# Mutations at the interface between a minibinder and AsnC

The starting design is a 64-residue minibinder that pairs one strand with a strand of the regulatory protein AsnC and rests a helix against the adjoining surface. All structures and binding effects described here are computed, and none is measured.

Target sequence: MAAIKKNENIDALDREIIQKLSENGRIAFSDLARELNISNSLVHLRVRKLQESGVITGFSVKLDPKEVGFETITYTGIVTKEAHFSYSIAEKLKQIPEVVECHWVSGNYALFIKIVAANNEELRKILYEQIHQIEGVGSTDSFFSFGSAFEKNLPV

Starting binder: MKKLPPDVPDRVHLNYEVMTLADMLSMVKYLRDSAELAEGENRERFLAQAAETMRQYEIKKAAQ

The predicted pose of the binder on its target:
């Protein structure tokens, strides 16, 4: 018997709703109902269920980083001086607005993060004046992004 | 700008194959500026990497 899951199972209709919302988060629920050939009330019920269960965590805008002033993007691996620093470093990183992703990963890095900055000079300030000042940061390895080949929605 | 402590390695990883000529020049500047804030092995690594990036730039420029 599988362990008790946090969320309810999502069925085929739920998946279609998620797919449509992923393609256009501004779609009117009346249009969504029409496209799926179901009632407006059923769409509202299913979206509410998906939100309340945590399947849908929110709605946001997708942005081109360059168009909003972020010319520099890096992925940076952080090696800690000792393993016990991993959680305290992550908590401090959370307070840095330009650190937009933080992952505990397998391999030699304790943390693998995504940093966005206006330019390379601002990226270096974030690294040297903020990240390297965090207790327990032992070294950093930065992989500069020169463009995104693609980003895709989850294949629900 | 705070200087990079000599006992905290800061490494930059580049993929020259996907970099444009402009990307390469931008990274040469970044590496040289980073070297000015670094000492010891960090400084030497940044300077060597800047030189290699410039070499790759000349190779790519000549191929156009």
């Amino acid at each position: 018997m599988a362990a008790i899951k946090k969320n309810e199972n999502i069925d085929a209709l739920d998946r279609e709703i998620i797919q449509k919302l992923s393609e256009n988060g501004r779609i009117a629920f009346s249009d969504l109902a029409r496209e799926l050939n179901i009632s407006n009330s059923l769409v509202h019920l299913r979206v509410r269920k998906l939100q309340e269960s945590g399947v849908i965590t929110g709605f946001s805008v997708k942005l081109d980083p360059k168009e909003v002033g972020f010319e520099t993007i890096t992925y940076t691996g952080i090696v800690t001086k000792e393993a016990h620093f991993s959680y305290s470093i992550a908590e401090k990183l959370k307070q840095i607005p330009e650190v937009v992703e933080c992952h505990w990963v397998s391999g030699n890095y304790a943390l693998f993060i995504k940093i966005v900055a206006a330019n390379n000079e601002e990226l270096r300030k974030i690294l040297y004046e903020q990240i390297h000042q965090i207790e327990g940061v032992g070294s950093t390895d930065s992989f500069f992004s020169f463009g995104s080949a693609f980003e895709k929605n989850l294949p629900v | 700008m705070k200087k990079l402590p000599p006992d905290v390695p800061d490494r930059v990883h580049l993929n020259y194959e996907v970099m444009t000529l402009a990307d390469m020049l931008s990274m040469v500047k970044y590496l040289r500026d980073s070297a000015e804030l670094a000492e010891g092995e960090n400084r030497e690594r940044f300077l060597a990497q800047a030189a290699e990036t410039m070499r790759q730039y000349e190779i790519k420029k000549a191929a156009q």

Below, residues numbered up to 64 are the binder's, and all higher numbers are the target's. Binder Arg11 and His13 form backbone hydrogen bonds along target Thr140 to Ser142, while Val12, Leu14, Met27 and Tyr30 cover target Phe144. Each design is compared with the baseline, the best design so far, and its mutations are carried forward only where stated.

## Asp10 to Tyr and Ser34 to Asn

Strand residue Asp10 hydrogen-bonds to target Thr140, and Ser34, in the first helix, grazes Arg124. Predicted affinity increases, and this design becomes the baseline. Tyr10 lies against Leu127, Tyr128, His132, Thr140 and Ser142 and hydrogen-bonds to Ser142, while Asn34 bonds to Tyr128. The ring plausibly fills space between the target's helix and strand, though either mutation could contribute.

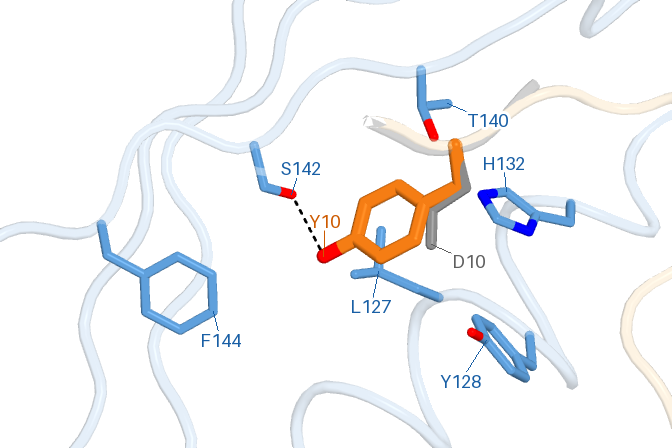
Asp10 to Tyr near Leu127, Tyr128, His132 and Ser142, with the old side chain gray, the new one orange and target residues blue. Here and below, any dashes link polar atoms that lie close in one sampled model; the text follows the consensus of the predictions, so the two can differ.

## His13 to Gln and Asp23 to Phe

His13 hydrogen-bonds to target Asp141 and contacts Phe143, while helix residue Asp23 meets Phe146. The design scores far below the baseline. Its pose is too uncertain to reveal new contacts or which mutation is responsible.

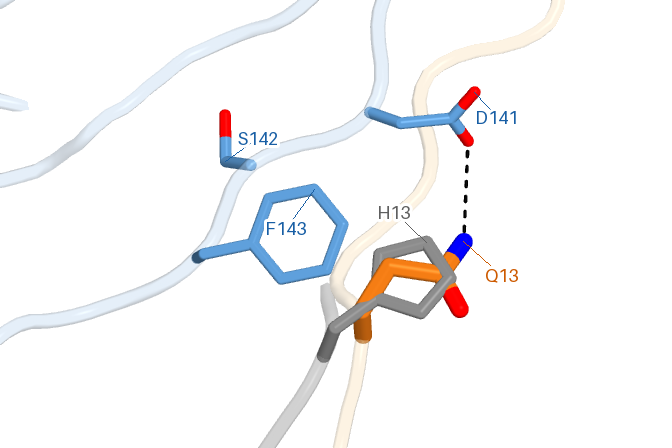
His13 to Gln, with target Asp141, Ser142 and Phe143.

## Phe46 to Met

Phe46, in the second helix, only brushes target Tyr128. Predicted affinity falls sharply. Methionine makes equally marginal contact, so the interface offers little explanation, but the ring may support the binder's own fold.

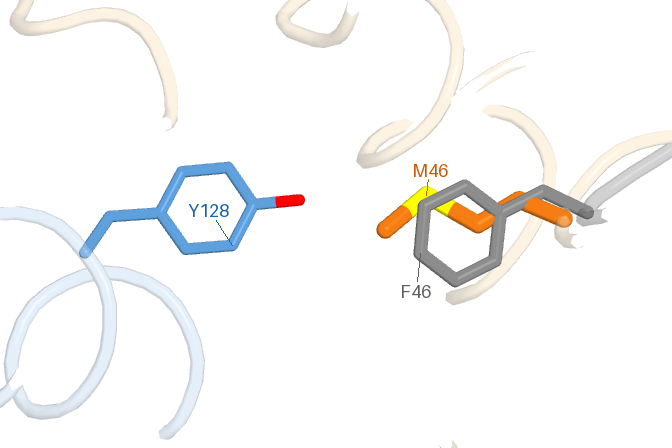
Phe46 to Met, with target Tyr128.

## Asp23 to Leu

Asp23 rests against target Phe146. With leucine, predicted affinity decreases. Leu23 still reaches that ring, but Leu14 and Met27 no longer do, suggesting that the new hydrophobic group disturbs existing packing.

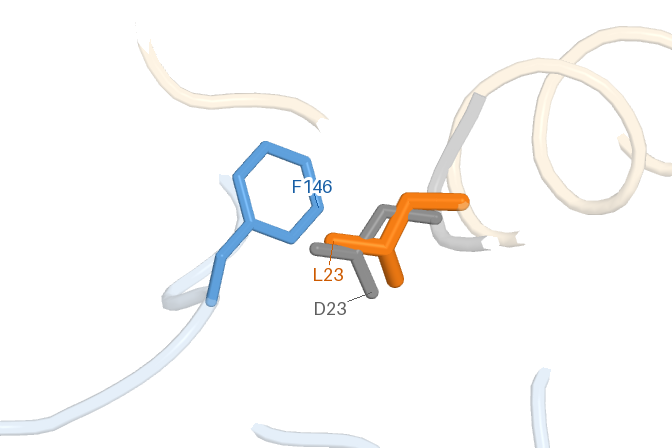
Asp23 to Leu, beside target Phe146.

## Arg11 to Ala

Arg11 pairs with the target strand and lies against Asp141. Predicted affinity decreases steeply. Alanine keeps the backbone bonds but loses the Asp141 contact, and Tyr10 loses its bond to Ser142. A long, positive side chain beside the aspartate may help seat the strand.

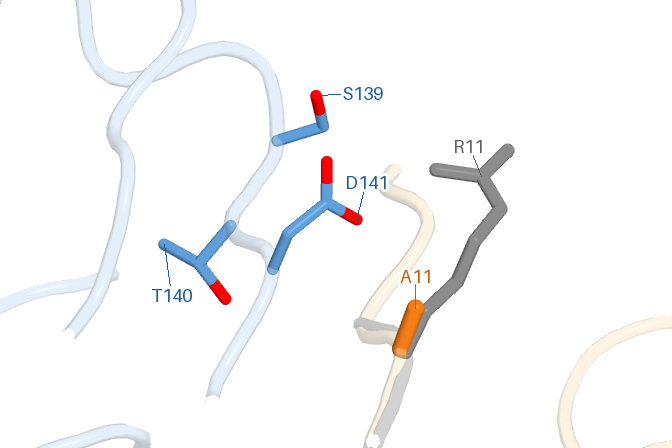
Arg11 to Ala, with target Ser139, Thr140 and Asp141.

## Tyr10 to Phe and Asp33 to Val

Tyr10 hydrogen-bonds to target Ser142, and helix residue Asp33 scarcely reaches Arg124. This pair scores below the baseline. Val33 now contacts Arg124, while Phe10 stays against the target helix but loses Thr140 and Ser142. The missing hydroxyl is a plausible cause, although it is not isolated here.

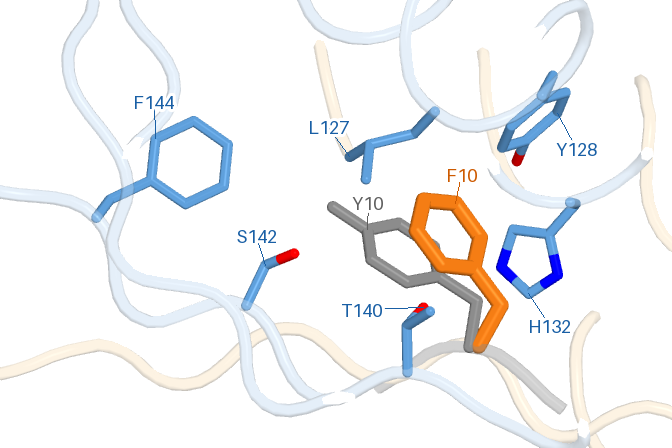
Tyr10 to Phe, among target Leu127, Tyr128, His132 and Ser142.

## Tyr10 to His and Asn34 to Ser

Tyr10 spans the target's helix and strand, and Asn34 hydrogen-bonds to Tyr128. Predicted affinity is about unchanged. Ser34 makes little contact, but His10 sits against Tyr128 and His132 and bonds to Thr140. Another ring capable of hydrogen bonding can apparently stand in for tyrosine.

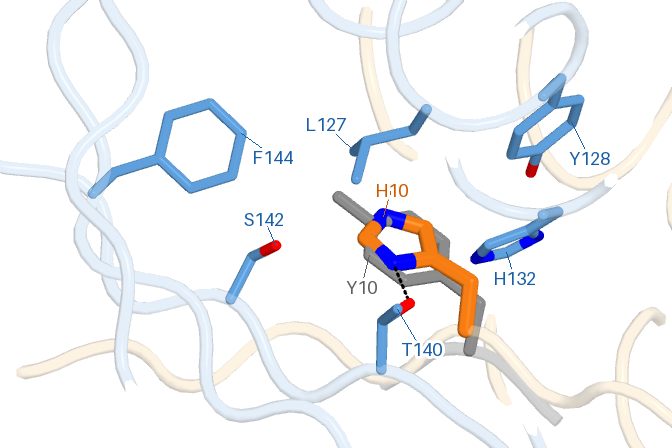
Tyr10 to His, near target Tyr128, His132 and Thr140.

## Pro9 to Glu

Strand residue Pro9 touches target Ser139 and shares a backbone hydrogen bond with Thr140. Predicted affinity rises, and Glu9 joins the baseline. It keeps both contacts and adds a backbone bond to Gly138. Proline lacks an amide hydrogen, so replacing it probably lets the strand pairing extend.

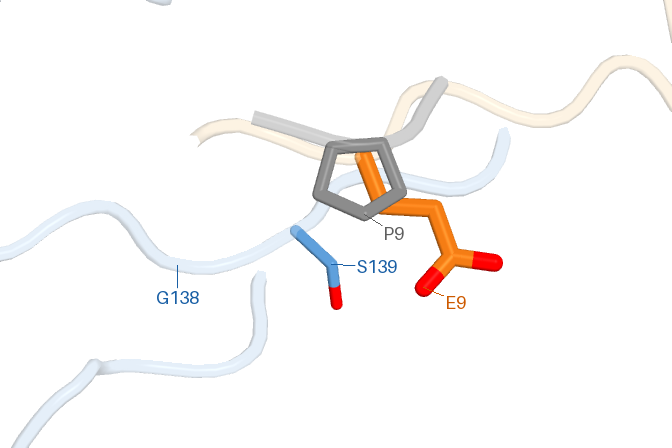
Pro9 to Glu, beside target Gly138 and Ser139.

## Asp23 to Gln and Tyr30 to Phe

Asp23 touches target Phe146, while helix residue Tyr30 nestles among Asn120, Leu123, Arg124 and Phe144. The design scores about level with the baseline. Both replacements preserve these contacts, suggesting that neither the charge nor the hydroxyl is essential.

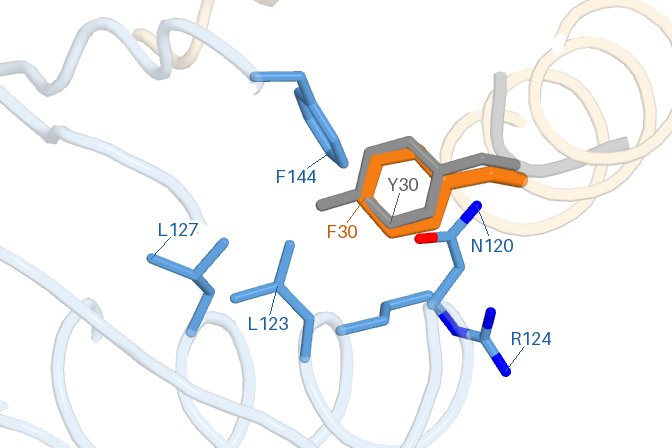
Tyr30 to Phe, among target Asn120, Leu123, Arg124 and Phe144.

## Leu4 to Val and Tyr30 to Arg

Leu4, in the N-terminal loop, contacts target Tyr128 and His132, and Tyr30 sits between the target helix and Phe144. There is a large decrease in predicted affinity. Val4 keeps its partners, whereas Arg30 bonds to Asn120 but loses Leu123 and Arg124. A positive charge probably suits this partly hydrophobic site beside Arg124 poorly, though Val4 may contribute.

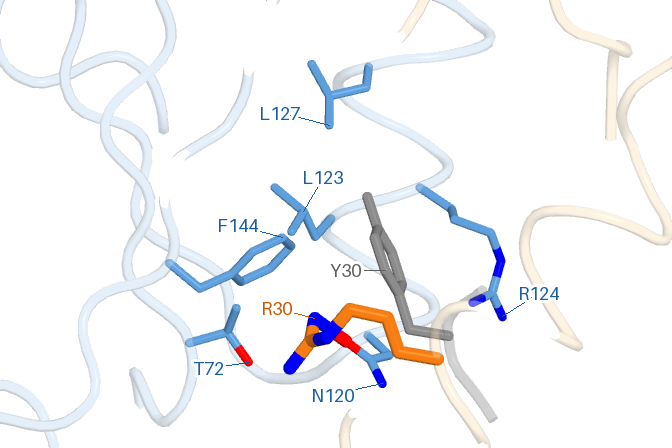
Tyr30 to Arg, with target Asn120, Leu123, Arg124 and Phe144.

## Tyr30 to Phe

Tyr30, against target Asn120, Leu123, Arg124 and Phe144, now changes alone. Predicted affinity holds roughly steady. Phenylalanine retains the same partners, so the ring appears to matter more than its hydroxyl.

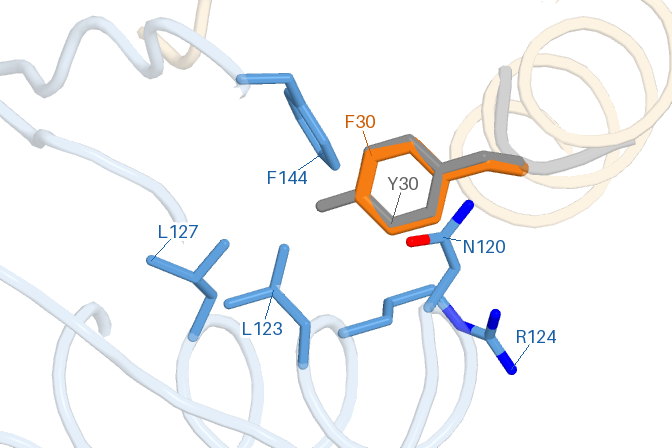
Tyr30 to Phe, near target Asn120, Leu123, Arg124 and Phe144.

## Glu9 to Tyr and Asn34 to Met

Glu9 pairs with target Gly138 and Thr140, while Asn34 touches Arg124 and hydrogen-bonds to Tyr128. The result scores far below the baseline. Tyr9 exchanges the Gly138 bond for one to Ser139, and Met34 keeps only Arg124. Shorter strand pairing, the lost hold on Tyr128, or both could account for this.

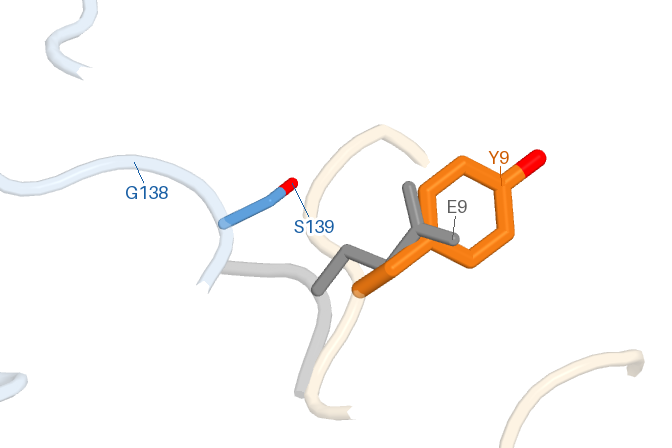
Glu9 to Tyr, beside target Gly138 and Ser139.

## Leu4 to Lys

Leu4 leans on target Tyr128 and His132. Predicted affinity stays much the same. Lys4 makes only glancing contact, but binder Pro6 takes over both partners, suggesting that the loop can rearrange to compensate.

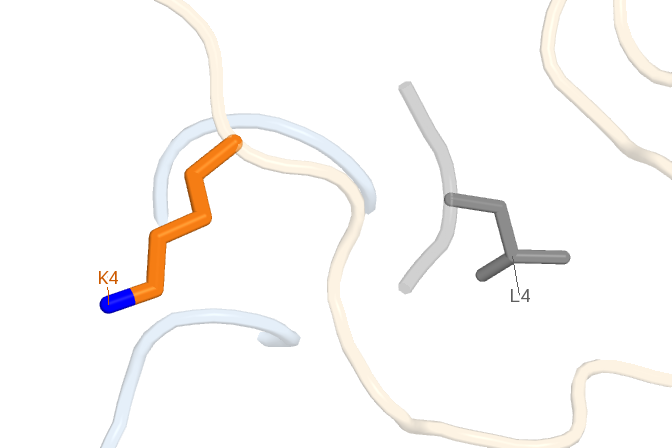
Leu4 to Lys, with the old binder superimposed on the new pose.

## Tyr10 to Phe

This mutation removes only the hydroxyl of Tyr10, a residue that hydrogen-bonds to target Ser142. Predicted affinity falls by a wide margin. Phe10 retains Tyr128 and His132 but loses Leu127, Thr140 and Ser142. The polar group likely anchors the ring to the target strand, as histidine's hydrogen bond may also do.

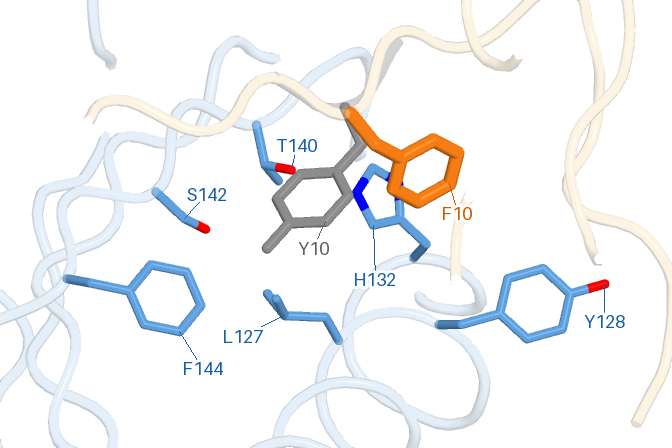
Tyr10 to Phe, with target Leu127, Tyr128, His132, Thr140 and Ser142.

## Met1 to Arg and Val8 to Thr

In the N-terminal loop, Met1 skims target Arg124 and Glu129, and Val8 contacts His132. Predicted affinity shows no clear change. Thr8 hydrogen-bonds to His132 and touches Gly138, while Arg1 approaches the similarly charged Arg124. These effects may cancel, or both may be small.

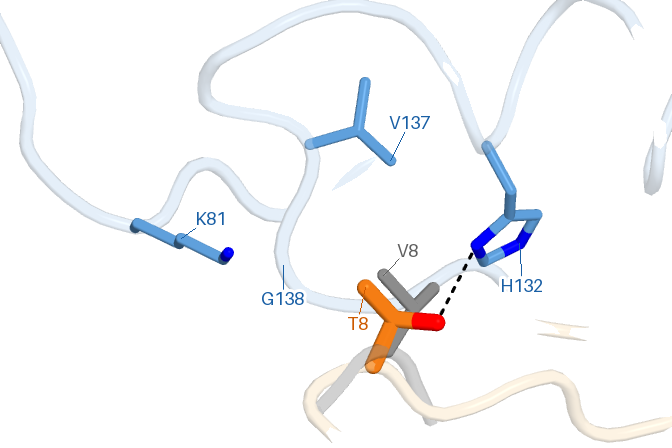
Val8 to Thr, among target Lys81, His132, Val137 and Gly138.

## Val8 to Asp and Asp23 to Val

Val8 lies against target His132, and Asp23 against Phe146. Predicted affinity decreases. Asp8 gains a salt bridge to Lys81 and a hydrogen bond to His132, but binder Asp7 loses its own bridge to Lys81. Val23 touches Phe146 while Leu14 loses it, echoing Leu23, although either mutation could be responsible.

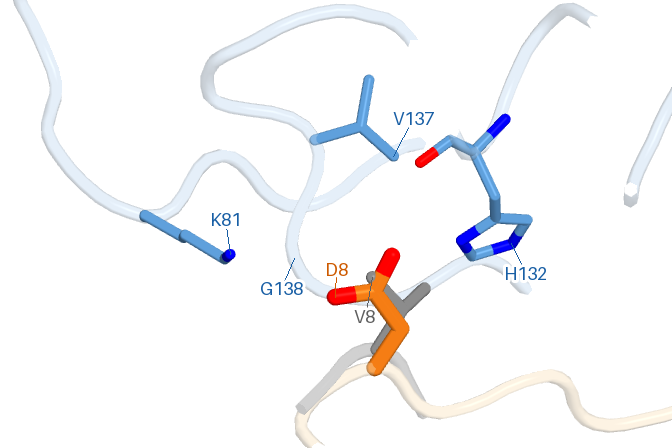
Val8 to Asp, near target Lys81 and His132.

## Met19 to Pro and Phe46 to Val

Loop residue Met19 contacts target Phe146, while Phe46 hardly reaches Tyr128. This combination scores far below the baseline. Pro19 still meets Phe146, and Val46 has no consistent target contact. Proline may distort the loop, or the smaller residue 46 may loosen the fold, consistent with the Met46 result.

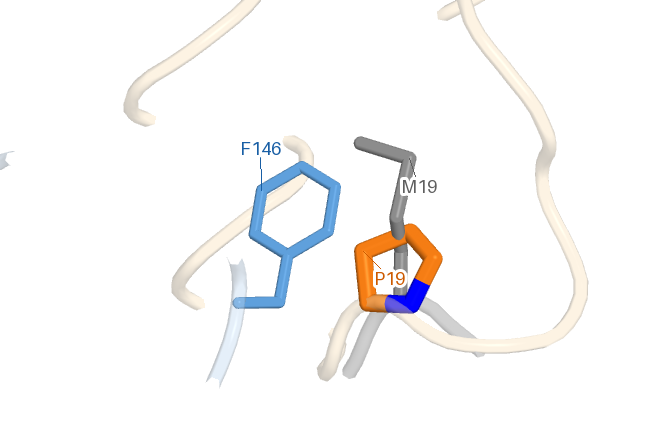
Met19 to Pro, beside target Phe146.

## Asp23 to Gln

Asp23, next to target Phe146, is the only residue changed. Predicted affinity is essentially unaltered. Glutamine preserves the contact and leaves the surrounding interface intact, suggesting that a polar residue serves here with or without charge.

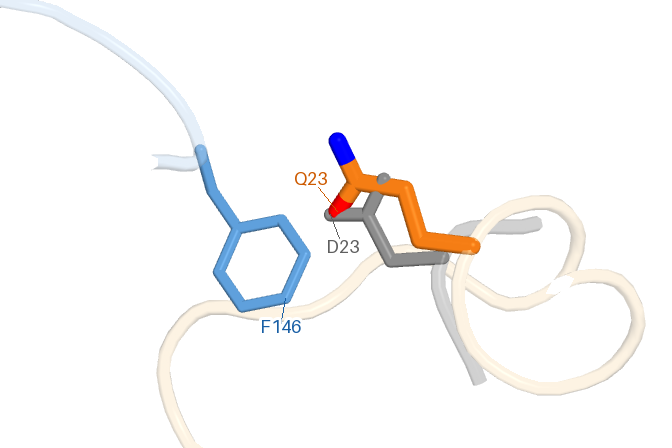
Asp23 to Gln, with target Phe146.

## Lys3 to Arg and Ala38 to Ser

Both loop residues lightly touch target Tyr128, and Lys3 also grazes Gln133. Predicted affinity increases, and both mutations are kept. Arg3 forms a backbone-mediated hydrogen bond with Gln133, Ser38 bonds to Tyr128, and Asp33 gains a salt bridge to Arg124, although Asn34 loses a bond to Tyr128. The new polar contacts probably help, but the two mutations cannot be separated.

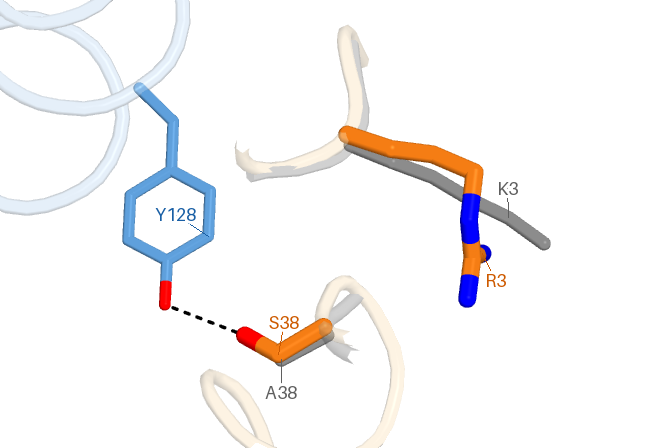
Lys3 to Arg and Ala38 to Ser, with target Tyr128.

## Pro9 to Glu, Asp10 to Tyr, Ser34 to Asn, Lys3 to Arg and Ala38 to Ser together

This last design is the best overall. Its predicted affinity is far above that of the starting design, and its interface is modelled with confidence.

Final binder: MKRLPPDVEYRVHLNYEVMTLADMLSMVKYLRDNAELSEGENRERFLAQAAETMRQYEIKKAAQ

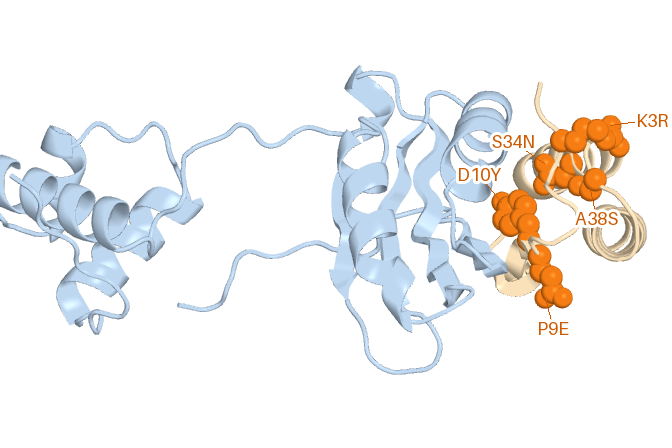
The final complex, with the target pale blue, the binder pale orange and side chains that differ from the start as orange spheres.

The predictions favor a binder strand, positions 9 to 13, paired with target Gly138 to Ser142. Along it, they favor glutamate over proline at 9, a hydrogen-bonding ring at 10 (tyrosine, or apparently histidine), and arginine at 11 beside Asp141. In the first helix, they favor an aromatic ring at 30 against Leu123 and Phe144, and aspartate or glutamine at 23. Polar residues at 34 and 38 that reach Tyr128 accompany gains, though only in paired mutations. Several N-terminal loop positions tolerate change.

The predictions argue against removing the Tyr10 hydroxyl, truncating Arg11, placing leucine at 23, or replacing Phe46 despite its minimal target contact. Gln13, Pro19, Arg30, Tyr9 and Met34 also warrant caution, although each appears only alongside a second mutation.